# Tuning a minibinder against a HeH/LEM domain-containing protein

Target, a HeH/LEM domain-containing protein: MRTFKWSNEDETFQVDDSTGGGKDTCSDLLRNGAVEIKASKKESPTMSWKINDIREYLADNDVDYDRGDSKKELLARL

Starting binder, 88 residues: SLFLRRLVESLRSVLEEVEGEVSPEMRRLYEELIDELANATSPAEAAKIATKYSRLFKKKFGNPKTEAPQRLLNALYLAIAKAKRAAQ

Here is the predicted structure of the unmutated complex.
């Protein structure tokens, strides 16, 4: 299942891409200007994340941090 | 216009391919879509019509689970994309 929207609109729609016809439809939508939305998984940060991505996650969750914190220190604040 | 005529023909072709595999209500909704598109005067109008019917389709039938309704809805989304592109 792939999710799309029109570039100037917020409403989304889905296409089942488990079939060849569905896959072709997805390709044609992109060719014609639809925007694909990759679902942002709400996964917890790990040491494999870039440090700035961990900082953004903390900020989005209203968790304070110091600019000098290491990755370990950032993750410990969760 | 040639664009609108080709768009209508593509939707009619898909409907004919799945005719016996969709409910009469779904077929009638798609026929109404085709009739409105045939009377459209611009790609921008066609995009508005196709978008309206995609919302009606989803409201009445939900997310299709079988191939024939999926083909109809997929063709409708593609028609929206093509009409929006042509309107630019």
């Amino acid at each position: 299942m792939r999710t799309f929207k029109w570039s100037n609109e917020d409403e989304t729609f889905q296409v089942d891409d488990s079939t060849g016809g569905g896959k072709d439809t997805c390709s044609d939508l992109l060719r014609n200007g639809a925007v694909e939305i990759k679902a942002s998984k709400k996964e917890s940060p790990t040491m494999s994340w870039k440090i700035n991505d961990i900082r953004e996650y903390l900020a989005d969750n209203d968790v304070d941090y110091d600019r000098g914190d290491s990755k370990k220190e950032l993750l410990a604040r969760l | 216009s040639l664009f609108l005529r080709r768009l209508v023909e593509s939707l009619r072709s898909v409907l004919e391919e799945v005719e016996g595999e969709v409910s009469p209500e779904m077929r009638r909704l798609y026929e109404e879509l085709i009739d409105e598109l045939a009377n459209a005067t611009s790609p921008a109008e066609a995009a508005k019509i196709a978008t309206k019917y995609s919302r009606l389709f989803k409201k009445k039938f939900g997310n299709p689970k079988t191939e024939a309704p999926q083909r109809l809805l997929n063709a409708l989304y593609l028609a929206i994309a093509k009409a929006k592109r042509a309107a630019q």

The site on the target combines a loop region carrying W6 and the acidic E9 and E11, a strand with F13 and Q14 that leads to D16, and a helical surface with T25, D28, L29 and N32. The starting binder meets it mostly through helix 4, while R55 on helix 3 reaches the acidic loop. All structures and outcomes here are computed predictions, and none has been tested experimentally.

Each variant makes one mutation in the binder and is compared with the best design so far.

## The binder's helix 4

The first mutation is I80→T, where isoleucine packs against the target's W6. In terms of predicted binding, it is an improvement over the starting design. Threonine still touches W6, but the surroundings change: the binder's S54 now meets that ring, R55 gains a salt bridge to target E9, and K58 gains one to target E11, while A81 loses its packing on W6. The smaller side chain may let helix 3 settle closer to the loop. T80 is carried forward.

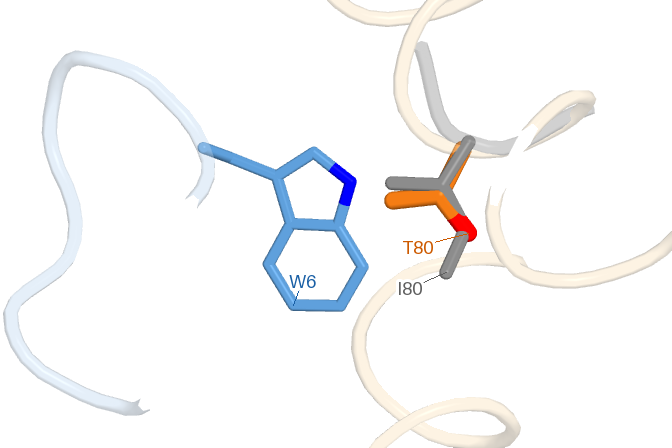
I80→T beside target W6, with the old side chain in gray, the new one in orange and target residues in blue. The close-ups each come from a single predicted structure, whose polar contacts are dashed; only those that persist from model to model count as bonds in the text.

R85→K changes an arginine that rests on the target's N32 and hydrogen bonds to the backbone of its R31. Computationally, this binder performs comparably to the best design so far. Lysine reproduces both interactions, which suggests that a long side chain with a hydrogen-bond donor at its tip is enough here. With nothing gained, R85 stays.

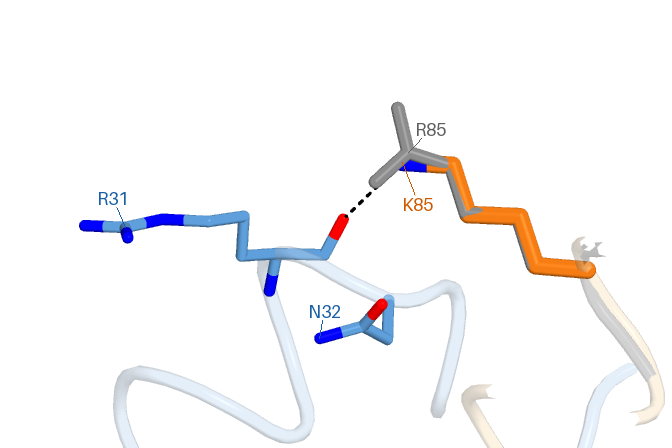
R85→K with target R31 and N32.

L78→I rearranges a side chain that lies against D28 and L29 on the target's helix. According to the model, it decreases binding. Isoleucine keeps D28 and picks up T25 but loses L29, and elsewhere the binder's K58 comes to touch target F13. Isoleucine branches closer to the backbone than leucine, so it probably fits this surface less well, giving up a useful hydrophobic partner in L29. Leucine is retained.

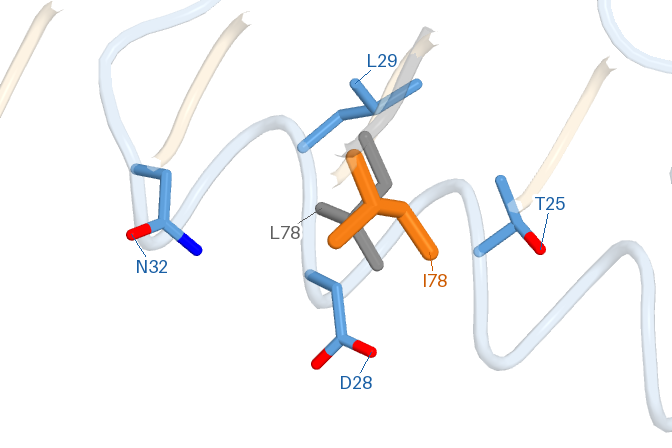
L78→I with target T25, D28, L29 and N32.

Q70→R replaces a glutamine that hydrogen bonds to the target's D16. Following this mutation, the complex shows impaired predicted binding. Arginine does pack against D16 and form a salt bridge with it, so the contacts alone don't explain the decline. Perhaps the longer side chain fits less comfortably, or the charge pair fails to repay the cost of shedding water. The design keeps Q70.

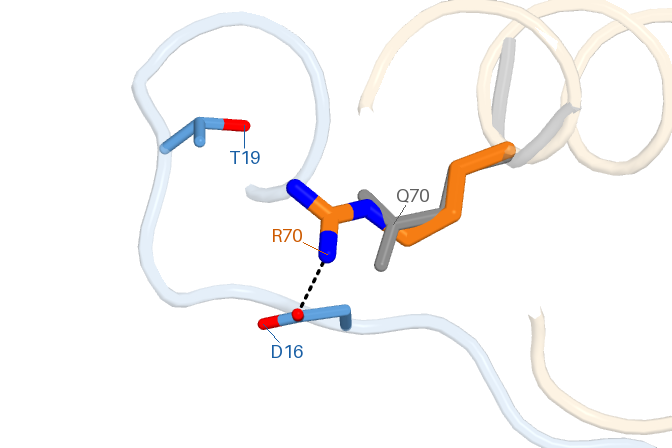
Q70→R with target D16 and T19.

## Helix 3 and the target's acidic loop

In R55→K, the outgoing arginine forms salt bridges with both E9 and E11 of the target. The variant is predicted to be a tighter binder than the best design so far. Lysine keeps the bridge to E9 and packs against E11. A positive charge suits this acidic loop, and lysine's slimmer tip may be easier to accommodate, although the contacts don't show why giving up a salt bridge should help. K55 joins T80 in the design.

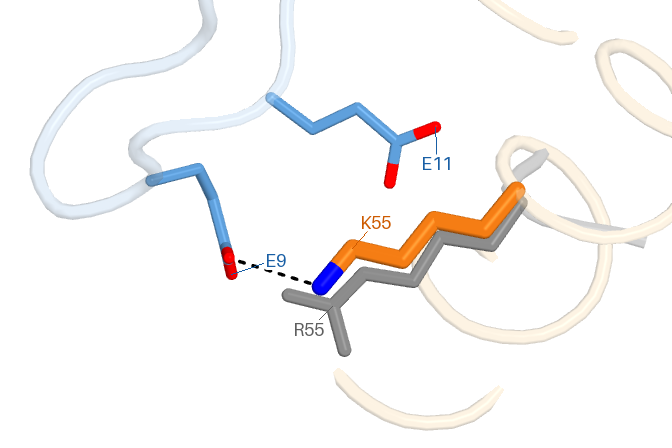
R55→K with target E9 and E11.

Next door, L56→E alters a leucine with no consistent contact with the target. The sequence containing it is predicted to bind much more loosely. Glutamate doesn't engage the target either, yet the binder's S54 comes off target W6, K58 stops packing on E11, and Y77 loses a backbone hydrogen bond with W6. The effect looks indirect. Leucine may support the binder's own helix packing, and an added negative charge could also be unwelcome near an acidic site. L56 remains.

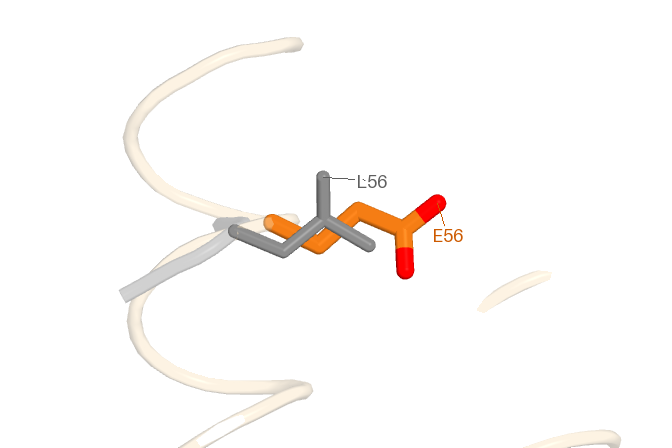
L56→E, with no target residue close enough to be drawn.

K55→A trims the lysine that pairs with target E9 and leans on E11. For predicted binding, this is a large step backward. Alanine only grazes E11 and has no charge to offer E9. Read alongside the arginine and lysine results, this suggests that position 55 needs reach and a positive charge, though alanine removes both at once and cannot tell us which matters more. Lysine stays in place.

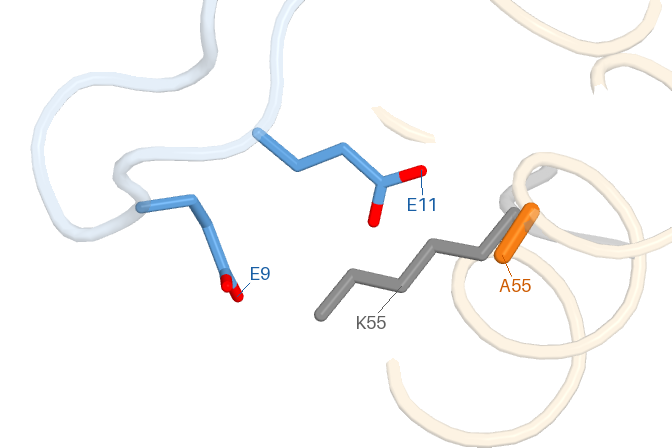
K55→A with target E9 and E11.

## Around the target's D16 and W6

Q70→Y puts an aromatic ring where glutamine hydrogen bonds to target D16. In the computation, it compares very unfavorably with the best design so far. The model cannot place this binder with confidence, so there are no new contacts to interpret. Tyrosine can donate a hydrogen bond, but its rigid ring may hold the hydroxyl too far out or crowd the target. Both larger replacements fare worse than glutamine, which is kept.

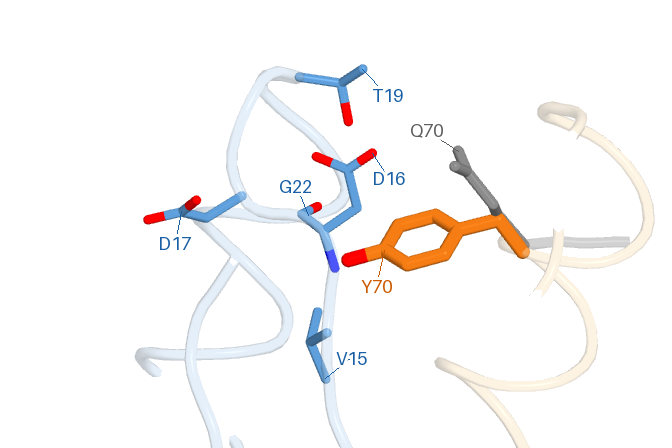
Q70→Y laid onto the earlier design's pose, with target V15, D16, D17, T19 and G22.

T51→L returns to helix 3, where threonine only brushes the target's E9. The structural model indicates that it increases binding. Leucine packs against both W6 and E9, while the binder's K84 trades its packing on E9 for a hydrogen bond to the backbone of target S7. The likely benefit is that a longer nonpolar side chain reaches the tryptophan and covers surface that threonine leaves open. L51 is adopted alongside K55 and T80.

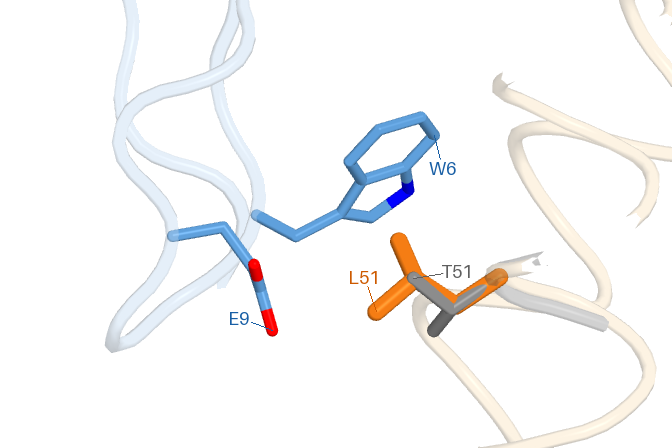
T51→L with target W6 and E9.

Y77→W enlarges a residue that packs on the target's W6 and F13 and has a backbone hydrogen bond with W6. After the swap, the modelled complex shows essentially unchanged binding. Tryptophan preserves all of these interactions. Elsewhere, the binder's R85 gains a hydrogen bond to the backbone of target R31, and K55 loses its bridge to E9. Either ring seems able to serve this aromatic patch, with no net reward for extra size, so Y77 stays.

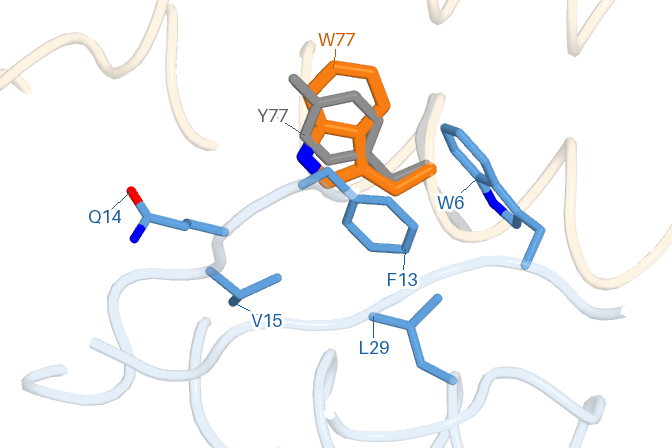
Y77→W with target W6, F13, Q14, V15 and L29.

L51→V shortens the leucine resting on target W6 and E9. The prediction is a looser binder than the best design so far. Valine still packs on E9 but no longer on W6. It is similar in shape to the original threonine, and both miss the ring, so being hydrophobic is probably insufficient without the length to reach it. The design holds on to L51.

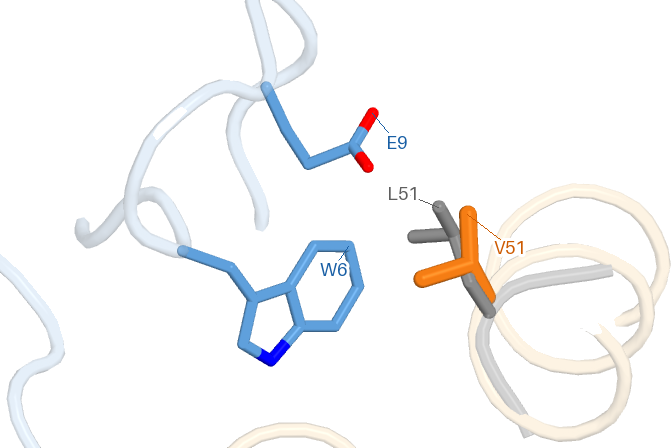
L51→V with target W6 and E9.

## Packing against the target's L29 and W6

L78→F introduces a ring in place of the leucine that contacts target D28 and L29. This sequence is expected to bind far more loosely, and the model finds no reliable arrangement for the complex. Phenylalanine may be too bulky to sit against the target's helix. Since isoleucine also falls short, the position appears sensitive to shape as well as hydrophobicity. L78 is kept again.

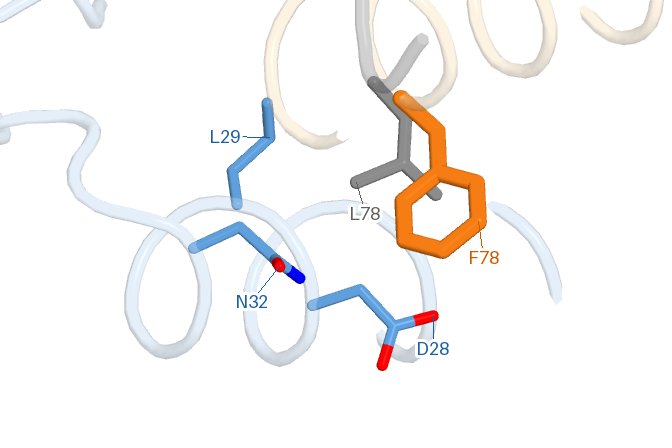
L78→F with target D28, L29 and N32.

A81→M extends an alanine that lies in light contact with the target's W6, L29 and N32. In predicted binding, it is a major setback. Methionine packs on all of those residues and reaches G33 and A34, and the binder's R85 gains a hydrogen bond to the backbone of target R31. However, the binder loses K58's packing on E11, K82's packing on N32 and Y77's backbone hydrogen bond with W6. The longer side chain plausibly acts as a wedge, making its own contacts at the expense of the wider fit. Alanine stays.

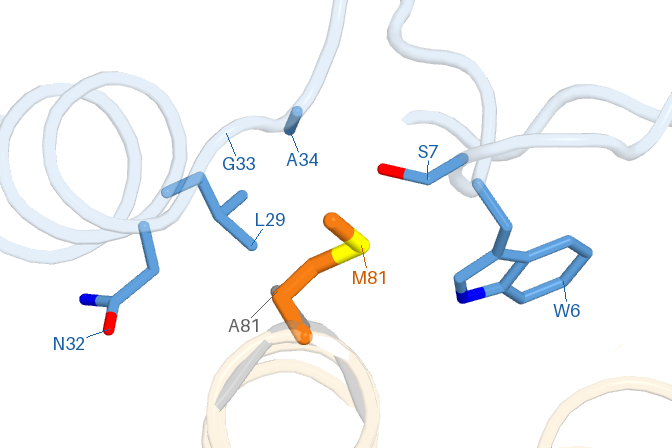
A81→M with target W6, S7, L29, N32, G33 and A34.

L51→P places proline in helix 3, at the leucine that covers target W6 and E9. Computationally, this binder does far worse than the best design so far. Proline makes no lasting contact with the target. The binder's S54 also leaves W6 and K55 loses its hold on E9 and E11, although A81 now packs on W6. Proline lacks the backbone NH used in helical hydrogen bonding, so it probably distorts the helix as well as shortening the side chain. That would explain a larger penalty than valine's. L51 remains.

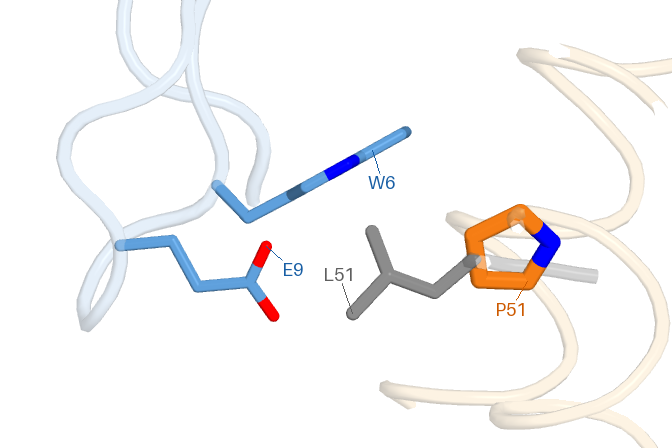
L51→P with target W6 and E9.

## Contacts with the target's N32 and Q14

K82→N swaps out a lysine on helix 4 that packs against target N32. According to the model, it sharply decreases binding. The binder's placement is too uncertain to trace the cause through contacts. Asparagine is shorter, uncharged and less inclined to form a helix, and any of these differences could contribute. K82 is retained.

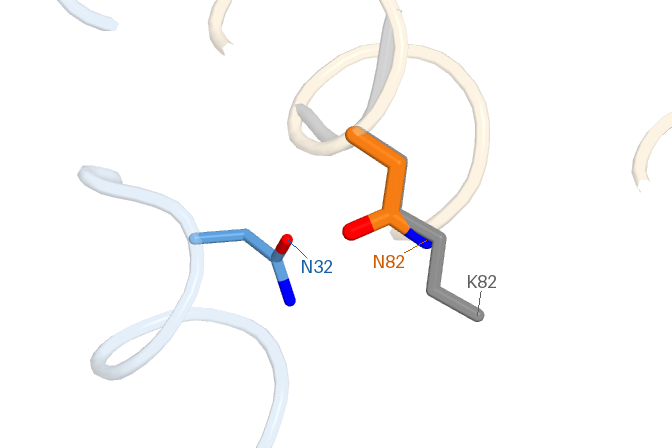
K82→N laid onto the earlier design's pose, with target N32.

N63→L changes a binder loop residue that hydrogen bonds to the target's Q14. With it, the complex shows greatly impaired predicted binding. Leucine's side chain cannot make that bond and only skims target M1 and Q14. The acidic loop contacts shift too: the binder's K55 switches its salt bridge from E9 to E11, K58 stops packing on E11, and K84 trades its bond to the S7 backbone for packing on E9. Asparagine may both anchor the binder to the strand and help shape its own loop, and it stays.

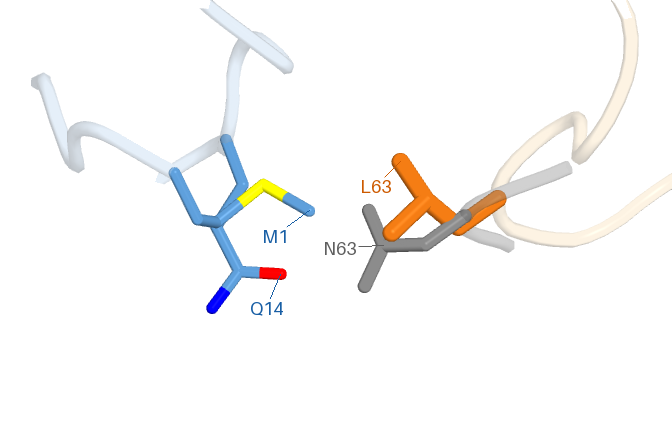
N63→L with target M1 and Q14.

## What the target wants from a binder

The best design overall carries T51→L + R55→K + I80→T. It is predicted to bind far better than the starting design, and its interface is modelled with confidence.

Final binder: SLFLRRLVESLRSVLEEVEGEVSPEMRRLYEELIDELANATSPAEAAKIALKYSKLFKKKFGNPKTEAPQRLLNALYLATAKAKRAAQ

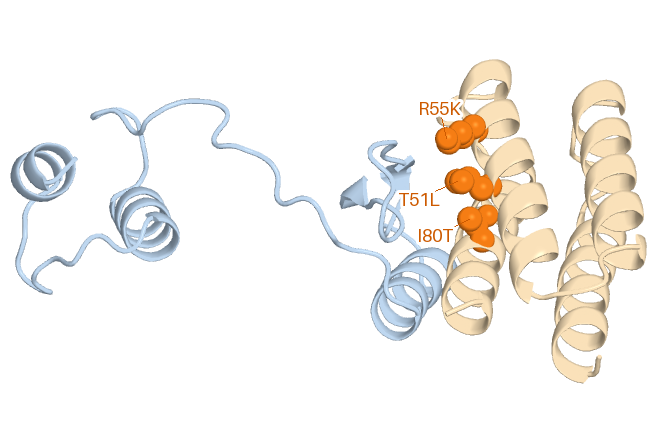
The whole final complex, with the target in pale blue, the binder in pale orange and the side chains that differ from the start as orange spheres.

The predictions favor a binder that surrounds the target's W6, here with L51, S54, Y77, T80 and K84. Position 51 does best with leucine's nonpolar reach, position 77 accepts tyrosine or tryptophan against W6 and F13, and position 80 prefers threonine to the larger isoleucine. The target's E9 and E11 are met by the binder's K55, K58 and K84, with lysine preferred to arginine at 55 and alanine poorly tolerated there.

Along the target's helix, the model favors leucine at binder position 78, a small residue at 81, lysine at 82 and either arginine or lysine at 85. The binder's N74 also packs on target T25, but is untested. Neutral amides suit positions 63 and 70, where they hydrogen bond to target Q14 and D16.

The predictions argue against extra bulk at binder positions 70, 78 and 81, proline at 51, and an acidic replacement for L56, even though that leucine has no steady contact with the target. A new salt bridge or a larger contact patch is favored only when it also suits the fit of the rest of the interface.